# Nanobody design against a bacterial tetratricopeptide repeat protein

The target was a bacterial tetratricopeptide repeat protein.

Target sequence: MSSNEDAIMHLNWARQAEKEGNFFGARMEYLKCVESWKHAGNEFELEKATKEYEAFVRRDPIFEKLLSALLPIIQANPGILQSDIAKRAESMDWATLYSYNRPIAREDIYYALCFTDKFGRITRTKKGRSYELRIAG

Starting nanobody, numbered sequentially along the chain: EVQLVESGGGLVQPGGSLRLSCAASGFTISSYDISWVRQAPGKGLEWVSYISADDDTTNYADSVKGRFTISRDNSKNTLYLQMNSLRAEDTASYYCARPDNDETPRFVWGQGTLVTVSS

The predicted pose of the binder on its target:
């Protein structure tokens, strides 16, 4: 885990997985690439890898599907807890059209909500062990 | 400190069985969705299975469905993967992964445990 070689390897695997429609695998490989650059202490490559990961998130079919389902709920229920909306979303009838090799889990919903906040579409405010969610401004 | 430590890997013949363990510390394992993920030599990461925090709902990749069983023992704060009818293509490093969705969405990973299925 200590070399630039690991980061490059994970990036190549991420791109290949995405090309093959393995979006969960691609997500994990992009994350491994970011973590490898962080471990290496290379701030320039870390920033670059982080931006590539964020670009992938915008292309990830599960992100767009979750966002389209979750935003109306947040809009109707300002301040809804992240934990509560995740339980609702987890039990929804999701199609297998996302090219994910697994059903929607709570971690996918958290992934979508975290990046929706990071991209400025909602705000997440820490409240105890969860977050209150609101549409951004 | 949040940690995950995988163990139980080794060399096994095709058709054999192996049980992997993932010992959690620094958090309560039943409070999180946890996945098993694997990486075959020279290949990328492949999701294998997960178990849901609230109702213990389990799910599996098609490639392992019917052969692998995920479970946890809350009294030992440990996740398990029972692997039966092992095949050469199951050769991989196996990791357990817990989401960490605070400021930057990511997973907390263990070091992995190597499973080699070979004649």
């Amino acid at each position: 885990m200590s070399s630039n070689e690991d980061a490059i390897m994970h990036l190549n695997w991420a791109r290949q997985a995405e090309k093959e429609g393995n979006f969960f695998g691609a997500r994990m490989e992009y994350l491994k690439c970011v973590e490898s650059w962080k471990h290496a202490g290379n701030e320039f490559e870390l920033e670059k890898a982080t931006k590539e990961y964020e670009a992938f998130v915008r292309r990830d079919p599960i992100f767009e599907k979750l966002l389209s389902a979750l935003l109306p709920i947040i809009q109707a229920n300002p301040g809804i807890l992240q934990s509560d909306i995740a339980k609702r979303a987890e039990s929804m009838d999701w199609a297998t059209l996302y090219s994910y090799n697994r059903p929607i889990a709570r971690e996918d919903i958290y992934y979508a909500l975290c990046f929706t906040d990071k991209f400025g579409r909602i705000t997440r405010t820490k409240k105890g062990r969860s977050y209150e969610l609101r549409i951004a401004g | 400190e949040v940690q995950l430590v995988e163990s139980g890997g080794g060399l096994v013949q095709p058709g054999g069985s192996l049980r992997l363990s993932c010992a959690a510390s620094g958090f309560t394992i039943s409070s999180y969705d946890i996945s098993w993920v694997r990486q075959a030599p020279g290949k990328g990461l492949e999701w294998v299975s997960y178990i849901s925090a609230d109702d213990d709902t389990t799910n599996y990749a098609d490639s392992v469905k019917g052969r692998f069983t995920i479970s946890r023992d809350n009294s030992k704060n440990t996740l398990y993967l029972q692997m039966n009818s092992l095949r050469a293509e199951d050769t991989a490093s196996y990791y357990c992964a817990r989401p960490d969705n605070d400021e930057t969405p990511r997973f907390v990973w263990g070091q992995g445990t190597l499973v080699t299925v070979s004649s």

All complexes described here were modeled, so both the structures and the binding outcomes are predictions rather than measurements.

## CDR3 and neighboring positions in CDR1 and CDR2

Once Y50->W/N101->F was introduced, the nanobody was predicted to bind about as tightly as the starting design. In CDR2, tryptophan rested on target A105 as tyrosine had. In CDR3, phenylalanine kept the contact with target Y110 and also reached E107. Framework V37 gained contact with target F24, and Q39 a hydrogen bond to target E29. These additions brought no evident advantage, and the starting design remained the running best.

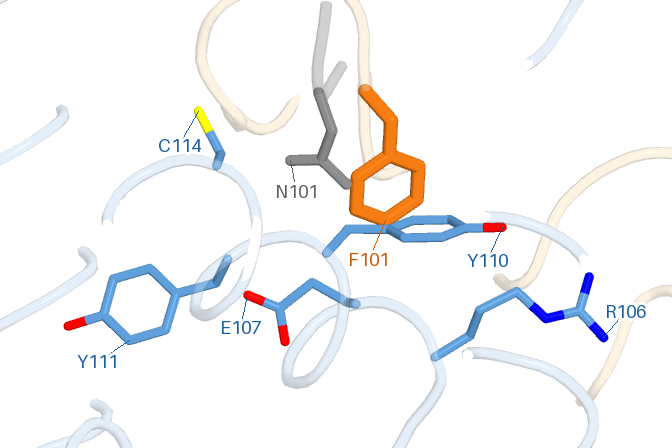
N101->F near target E107, Y110 and Y111, with the old side chain in gray, the new one in orange and target residues in blue. Here and below, any dashes link polar atoms that lie close in one sampled model; the discussion ignores those that don't recur across predictions.

When D102->F/R106->I was applied to CDR3, the modeled interaction with the target weakened. Binder D102 had made a salt bridge with target K126 and hydrogen bonds to Y131 and, through the backbone, R124. Phenylalanine only grazed R124 and Y131. Binder R106 had lain against target L31, whereas isoleucine just brushed L31 and E35. Losing the polar bonds was a plausible cause, although the two mutations could not be separated.

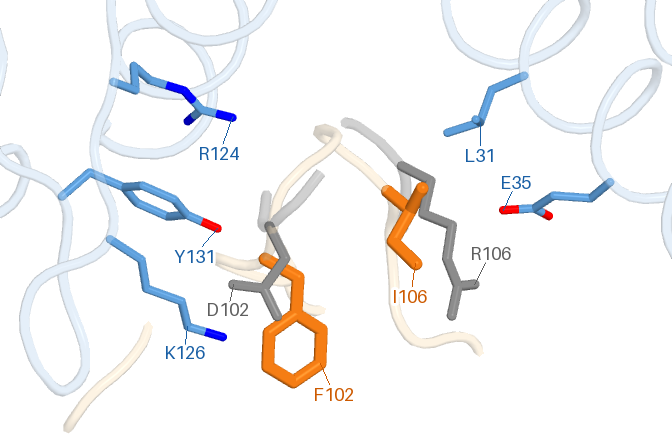
D102->F/R106->I with target L31, E35, R124, K126 and Y131.

With P99->K/P105->L, predicted binding deteriorated sharply versus the running best. In CDR3, P99 had sat against target E107, and P105 against target Y111, C114 and F115. The mutant could not be placed reliably on the target, so its contacts were unknown. Proline restricts the backbone, and removing both may have loosened the loop's shape.

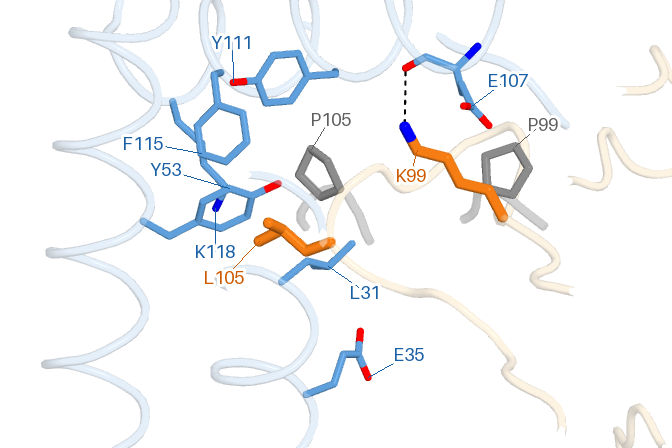
P99->K/P105->L with target residues including E107, Y111 and F115.

The computed result for D33->W/D102->P was weaker binding. D33, in CDR1, had formed a salt bridge with target R106, while D102 had bonded to target R124, K126 and Y131. Neither replacement could form a salt bridge, which may have mattered, but the modeled arrangement was too uncertain to show what either did. The starting design was still the running best.

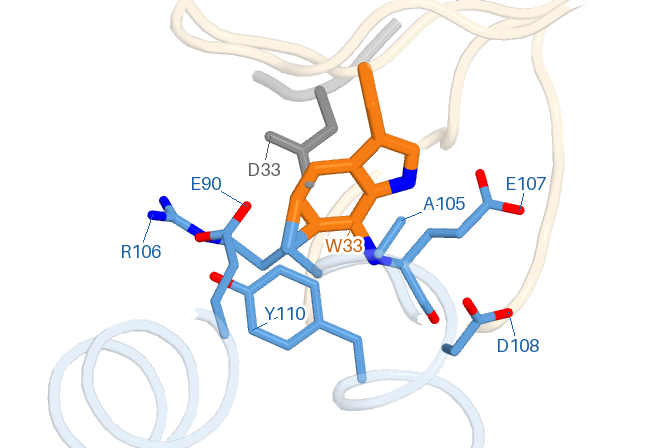
D33->W near target R106, E107 and Y110.

## The target surface from R102 to Y110

The predicted effect of S35->D, judged against the running best, was an improvement. Serine at this CDR1 position had made only glancing contact with target E107, whereas aspartate formed a salt bridge with target R102. The short acidic side chain apparently supplied a charge partner that serine could not. This design became the running best.

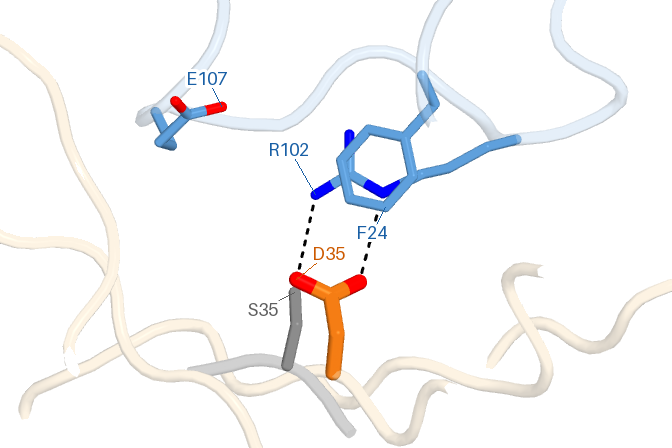
S35->D with target F24, R102 and E107.

Following N101->I, the nanobody was expected to bind about as strongly as before. Isoleucine lay against target Y110, just as asparagine had. A hydrophobic side chain can suit an aromatic neighbor, but here it seemed to offer nothing beyond the amide, and N101 was retained.

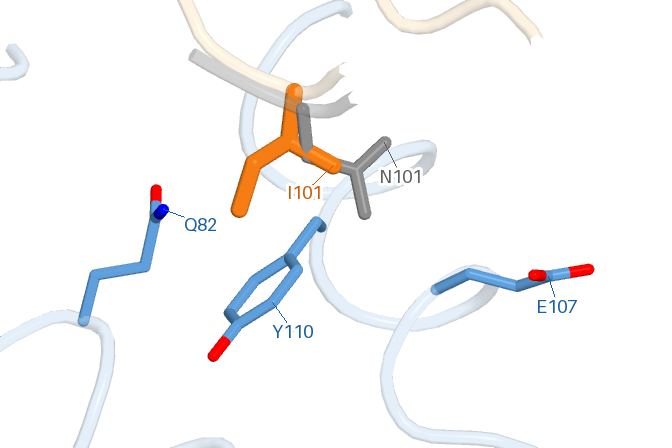
N101->I with target Q82, E107 and Y110.

Once N59->Q was introduced in CDR2, the design was predicted to be neither a tighter nor a weaker binder. Both amides rested on target P103. The extra methylene of glutamine was evidently accommodated without finding a new partner, and the running best kept N59.

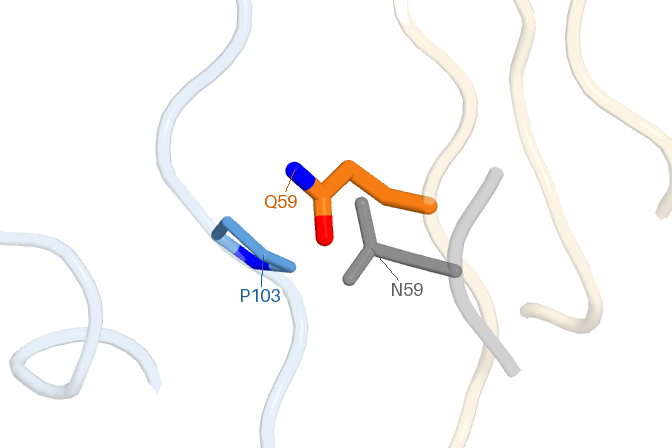
N59->Q beside target P103.

When Y50->H was applied, the modeled interaction strengthened. Tyrosine had contacted target A105, while histidine settled against P103 in the same target loop. Its smaller ring may have fitted this loop better, a reading compatible with the lack of gain in the earlier design containing tryptophan. H50 joined D35 in the new running best.

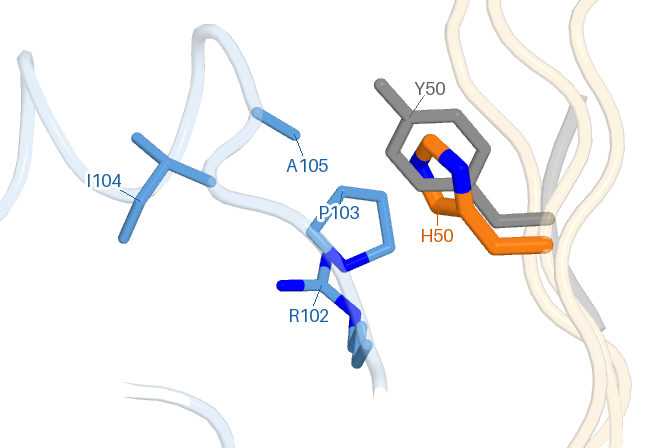
Y50->H with target R102, P103, I104 and A105.

## CDR3 and the flank of CDR2

With N101->R, predicted binding deteriorated versus the running best. Asparagine had by then been in contact with target E107 and Y110, but arginine found no stable partner. Binder E103 gained hydrogen bonds to target Q82 and contact with S83, while binder V37 lost target M28 and P105 lost target Y110. Since isoleucine had been tolerated, arginine's length or charge probably shifted the nanobody, and the mutation was dropped.

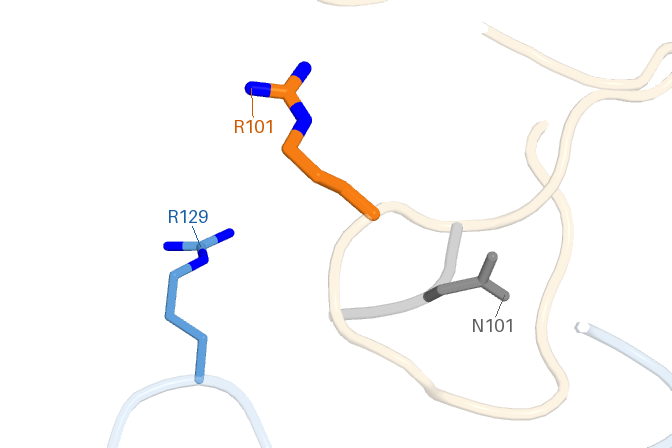
N101->R with target R129, the old binder being superimposed on the new pose.

The computed result for T57->S/D100->E was tighter binding. Neither position 57 in CDR2 nor position 100 in CDR3 touched the target consistently, before or after these conservative mutations. The contacts therefore did not explain the gain, and neither mutation could be credited alone. Both were carried forward with D35 and H50 as the running best.

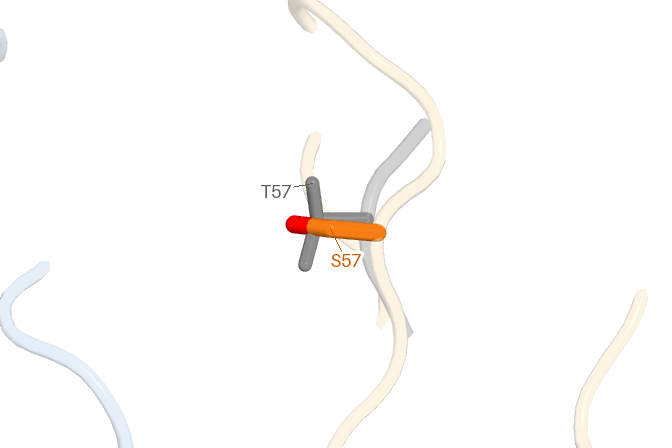
T57->S, with no target residue close enough to be drawn.

The predicted effect of F107->N, judged against the running best, was a large reduction. This CDR3 phenylalanine had nestled among target F24, M28, L31 and E107, whereas asparagine only skimmed M28 and L31. Binder V37 also lost target M28, and binder N101 and P105 both lost Y110. A small polar amide presumably could not fill this mostly hydrophobic patch, and the surrounding contacts loosened with it.

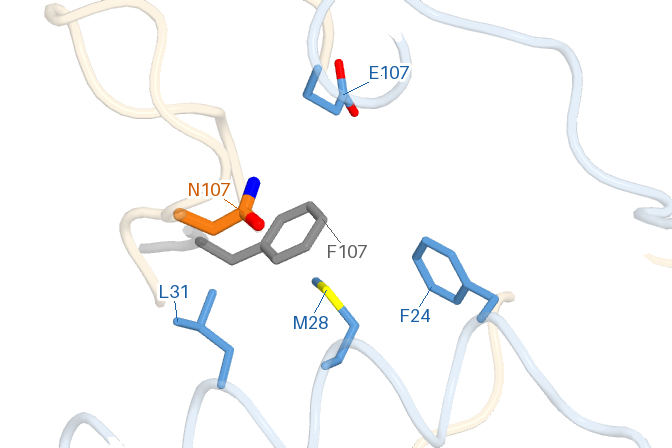
F107->N with target F24, M28, L31 and E107.

Following T104->Q in CDR3, the nanobody was expected to bind more weakly. Threonine had lightly touched target C114, while glutamine made no lasting contact, and binder N101 lost its hold on target Y110. Given how little threonine touched, its branched side chain may have mattered mainly for the shape of the loop. T104 was retained.

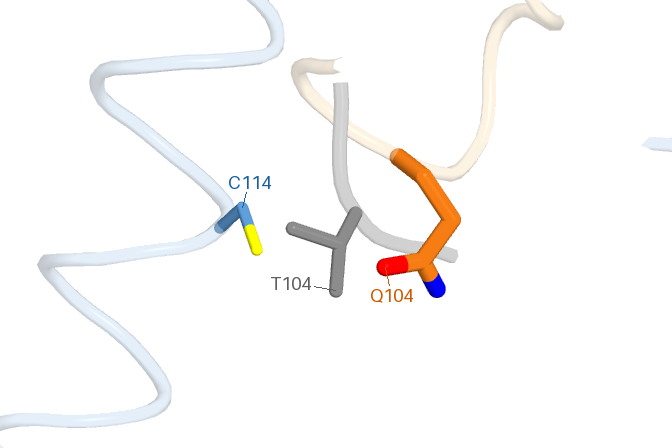
T104->Q beside target C114.

## The target loop at P103 and the adjoining helix

Once the reversion H50->Y was introduced, the design became a much weaker binder in the prediction. The ring returned from target P103 to A105, and binder D33 gained a hydrogen bond to the backbone of target R106. That bond did not compensate. This single mutation supported the earlier inference that the smaller histidine suited the site, and H50 stayed.

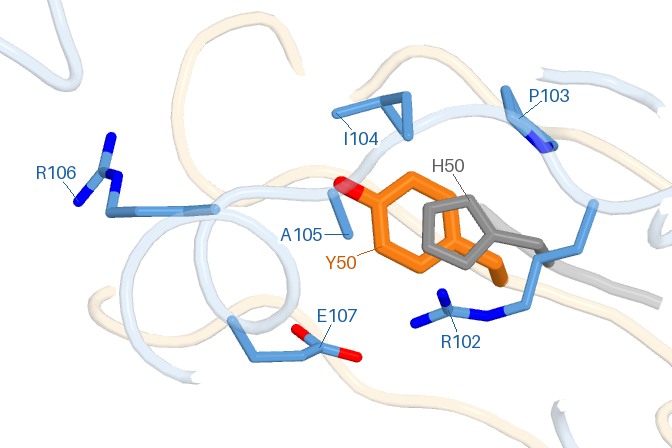
H50->Y with target R102, P103, A105 and neighboring residues.

When P99->L/N101->R was applied, the modeled interaction weakened greatly. Leucine kept proline's contact with target E107. Arginine still touched target Y110 but no longer E107, and it brought its positive charge close to target R106. Binder P105 lost target Y110, and F107 lost E107. Repulsion and a less constrained CDR3 could both have contributed, although only the arginine had been shown to be unfavorable by itself.

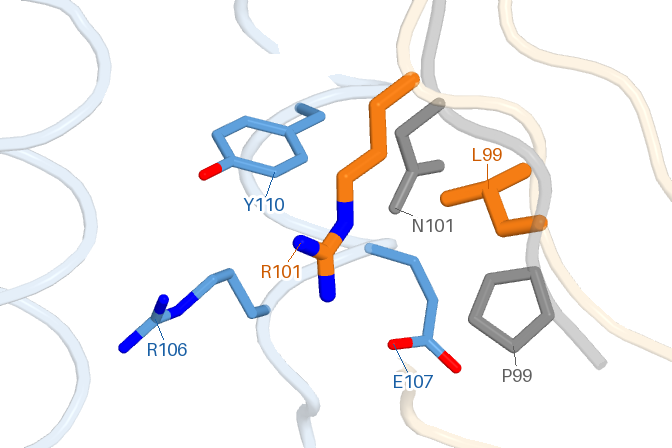
P99->L/N101->R with target R106, E107 and Y110.

With H50->Y/P99->L, predicted binding fell far below the running best. Tyrosine spread over target R102, P103 and A105 and hydrogen-bonded to the I104 backbone, while leucine touched target E107 and Y111. Binder D33 gained bonds to the backbone of target R106 and E107, and D102 replaced E103 as the backbone partner of target R124. However, binder P105 lost target Y110 and Y111.

Broader contact at the mutated positions thus did not make a better design, and touching P103 was not sufficient. Since H50->Y alone had caused a large predicted loss, the role of leucine remained unclear.

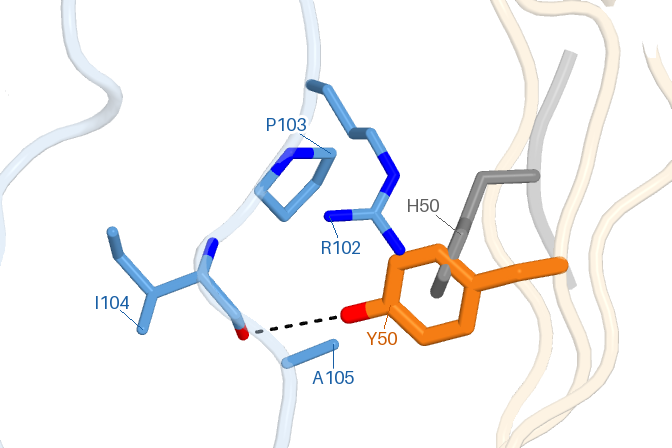
H50->Y with target R102, P103, I104 and A105.

## Charged and polar contacts of the CDRs

The computed result for the reversion D35->S was much weaker binding. The salt bridge with target R102 gave way to a faint contact with E107. Binder H50 lost target P103, binder N101 lost Y110, and V37 moved from target M28 to F24. The salt bridge therefore seemed to position the nanobody for several other contacts, and D35 was kept.

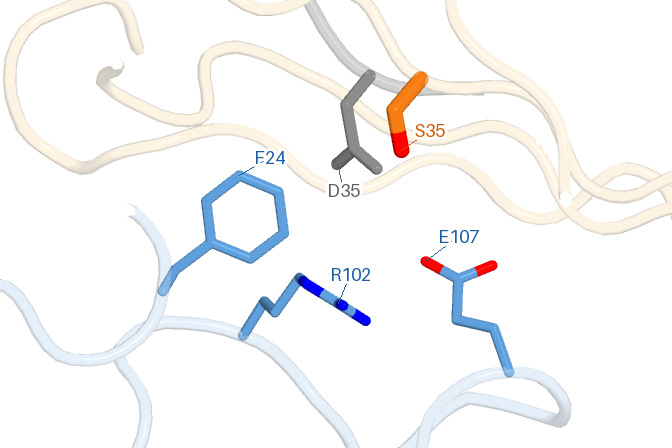
D35->S with target F24, R102 and E107.

The predicted effect of D54->T, judged against the running best, was neutral. This CDR2 aspartate had paired with target R106 in the starting design but now lay near the like-charged E90. Threonine replaced that apparent repulsion with a hydrogen bond to E90. The better local chemistry gave no clear gain, suggesting that the position mattered little, and D54 remained.

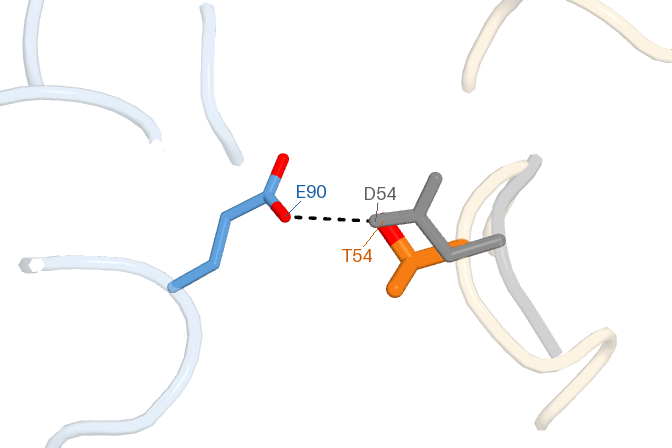
D54->T beside target E90.

Following H50->Y/N101->R, the nanobody was expected to bind far more weakly. Tyrosine touched target P103 and A105, while arginine left target E107 and Y110 and approached the like-charged R129. Binder E103 exchanged its backbone bond to target R124 for bonds to Q82 and S83, and framework V37 and L45 both lost target M28. Each mutation had been unfavorable alone, and combining them rescued neither.

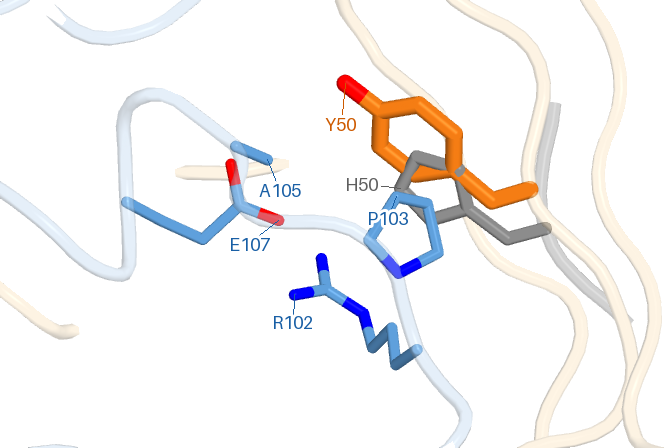
H50->Y with target R102, P103, A105 and E107.

## The interface as a whole

The best design overall carried S35->D/Y50->H/T57->S/D100->E. It was predicted to bind far better than the starting nanobody, with a confidently modeled interface.

Final sequence: EVQLVESGGGLVQPGGSLRLSCAASGFTISSYDIDWVRQAPGKGLEWVSHISADDDSTNYADSVKGRFTISRDNSKNTLYLQMNSLRAEDTASYYCARPENDETPRFVWGQGTLVTVSS

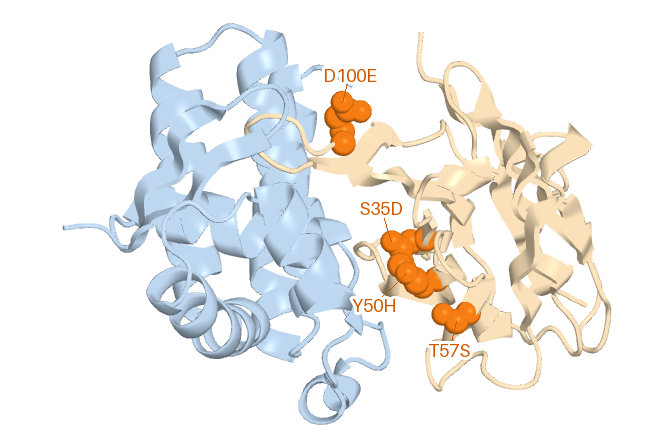
The final complex, with the target in pale blue, the binder in pale orange and the side chains that differ from the start as orange spheres.

The predictions favored a short acidic side chain at binder position 35 to pair with target R102, histidine at 50 against target P103, and a large hydrophobic ring at 107 among target F24, M28 and L31. Framework V37, L45, W47 and W109 extended the nonpolar contact over target F24, M28 and K32, although they were never mutated. In CDR3, P99 lay against target E107 and P105 against Y110, Y111 and C114. Every design that replaced a proline or D102 fared worse, but always with a second mutation, so the case for keeping these residues was less direct.

Binder position 101 appeared to need an uncharged side chain beside target Y110, and positions 54 and 59 tolerated the substitutions tried. S57 and E100 were favored as a pair, for reasons the contacts did not reveal. The predictions argued against serine at 35, tyrosine at 50, arginine at 101, glutamine at 104 and asparagine at 107. More generally, they disfavored designs that gained peripheral hydrogen bonds while giving up contact with target M28 or Y110.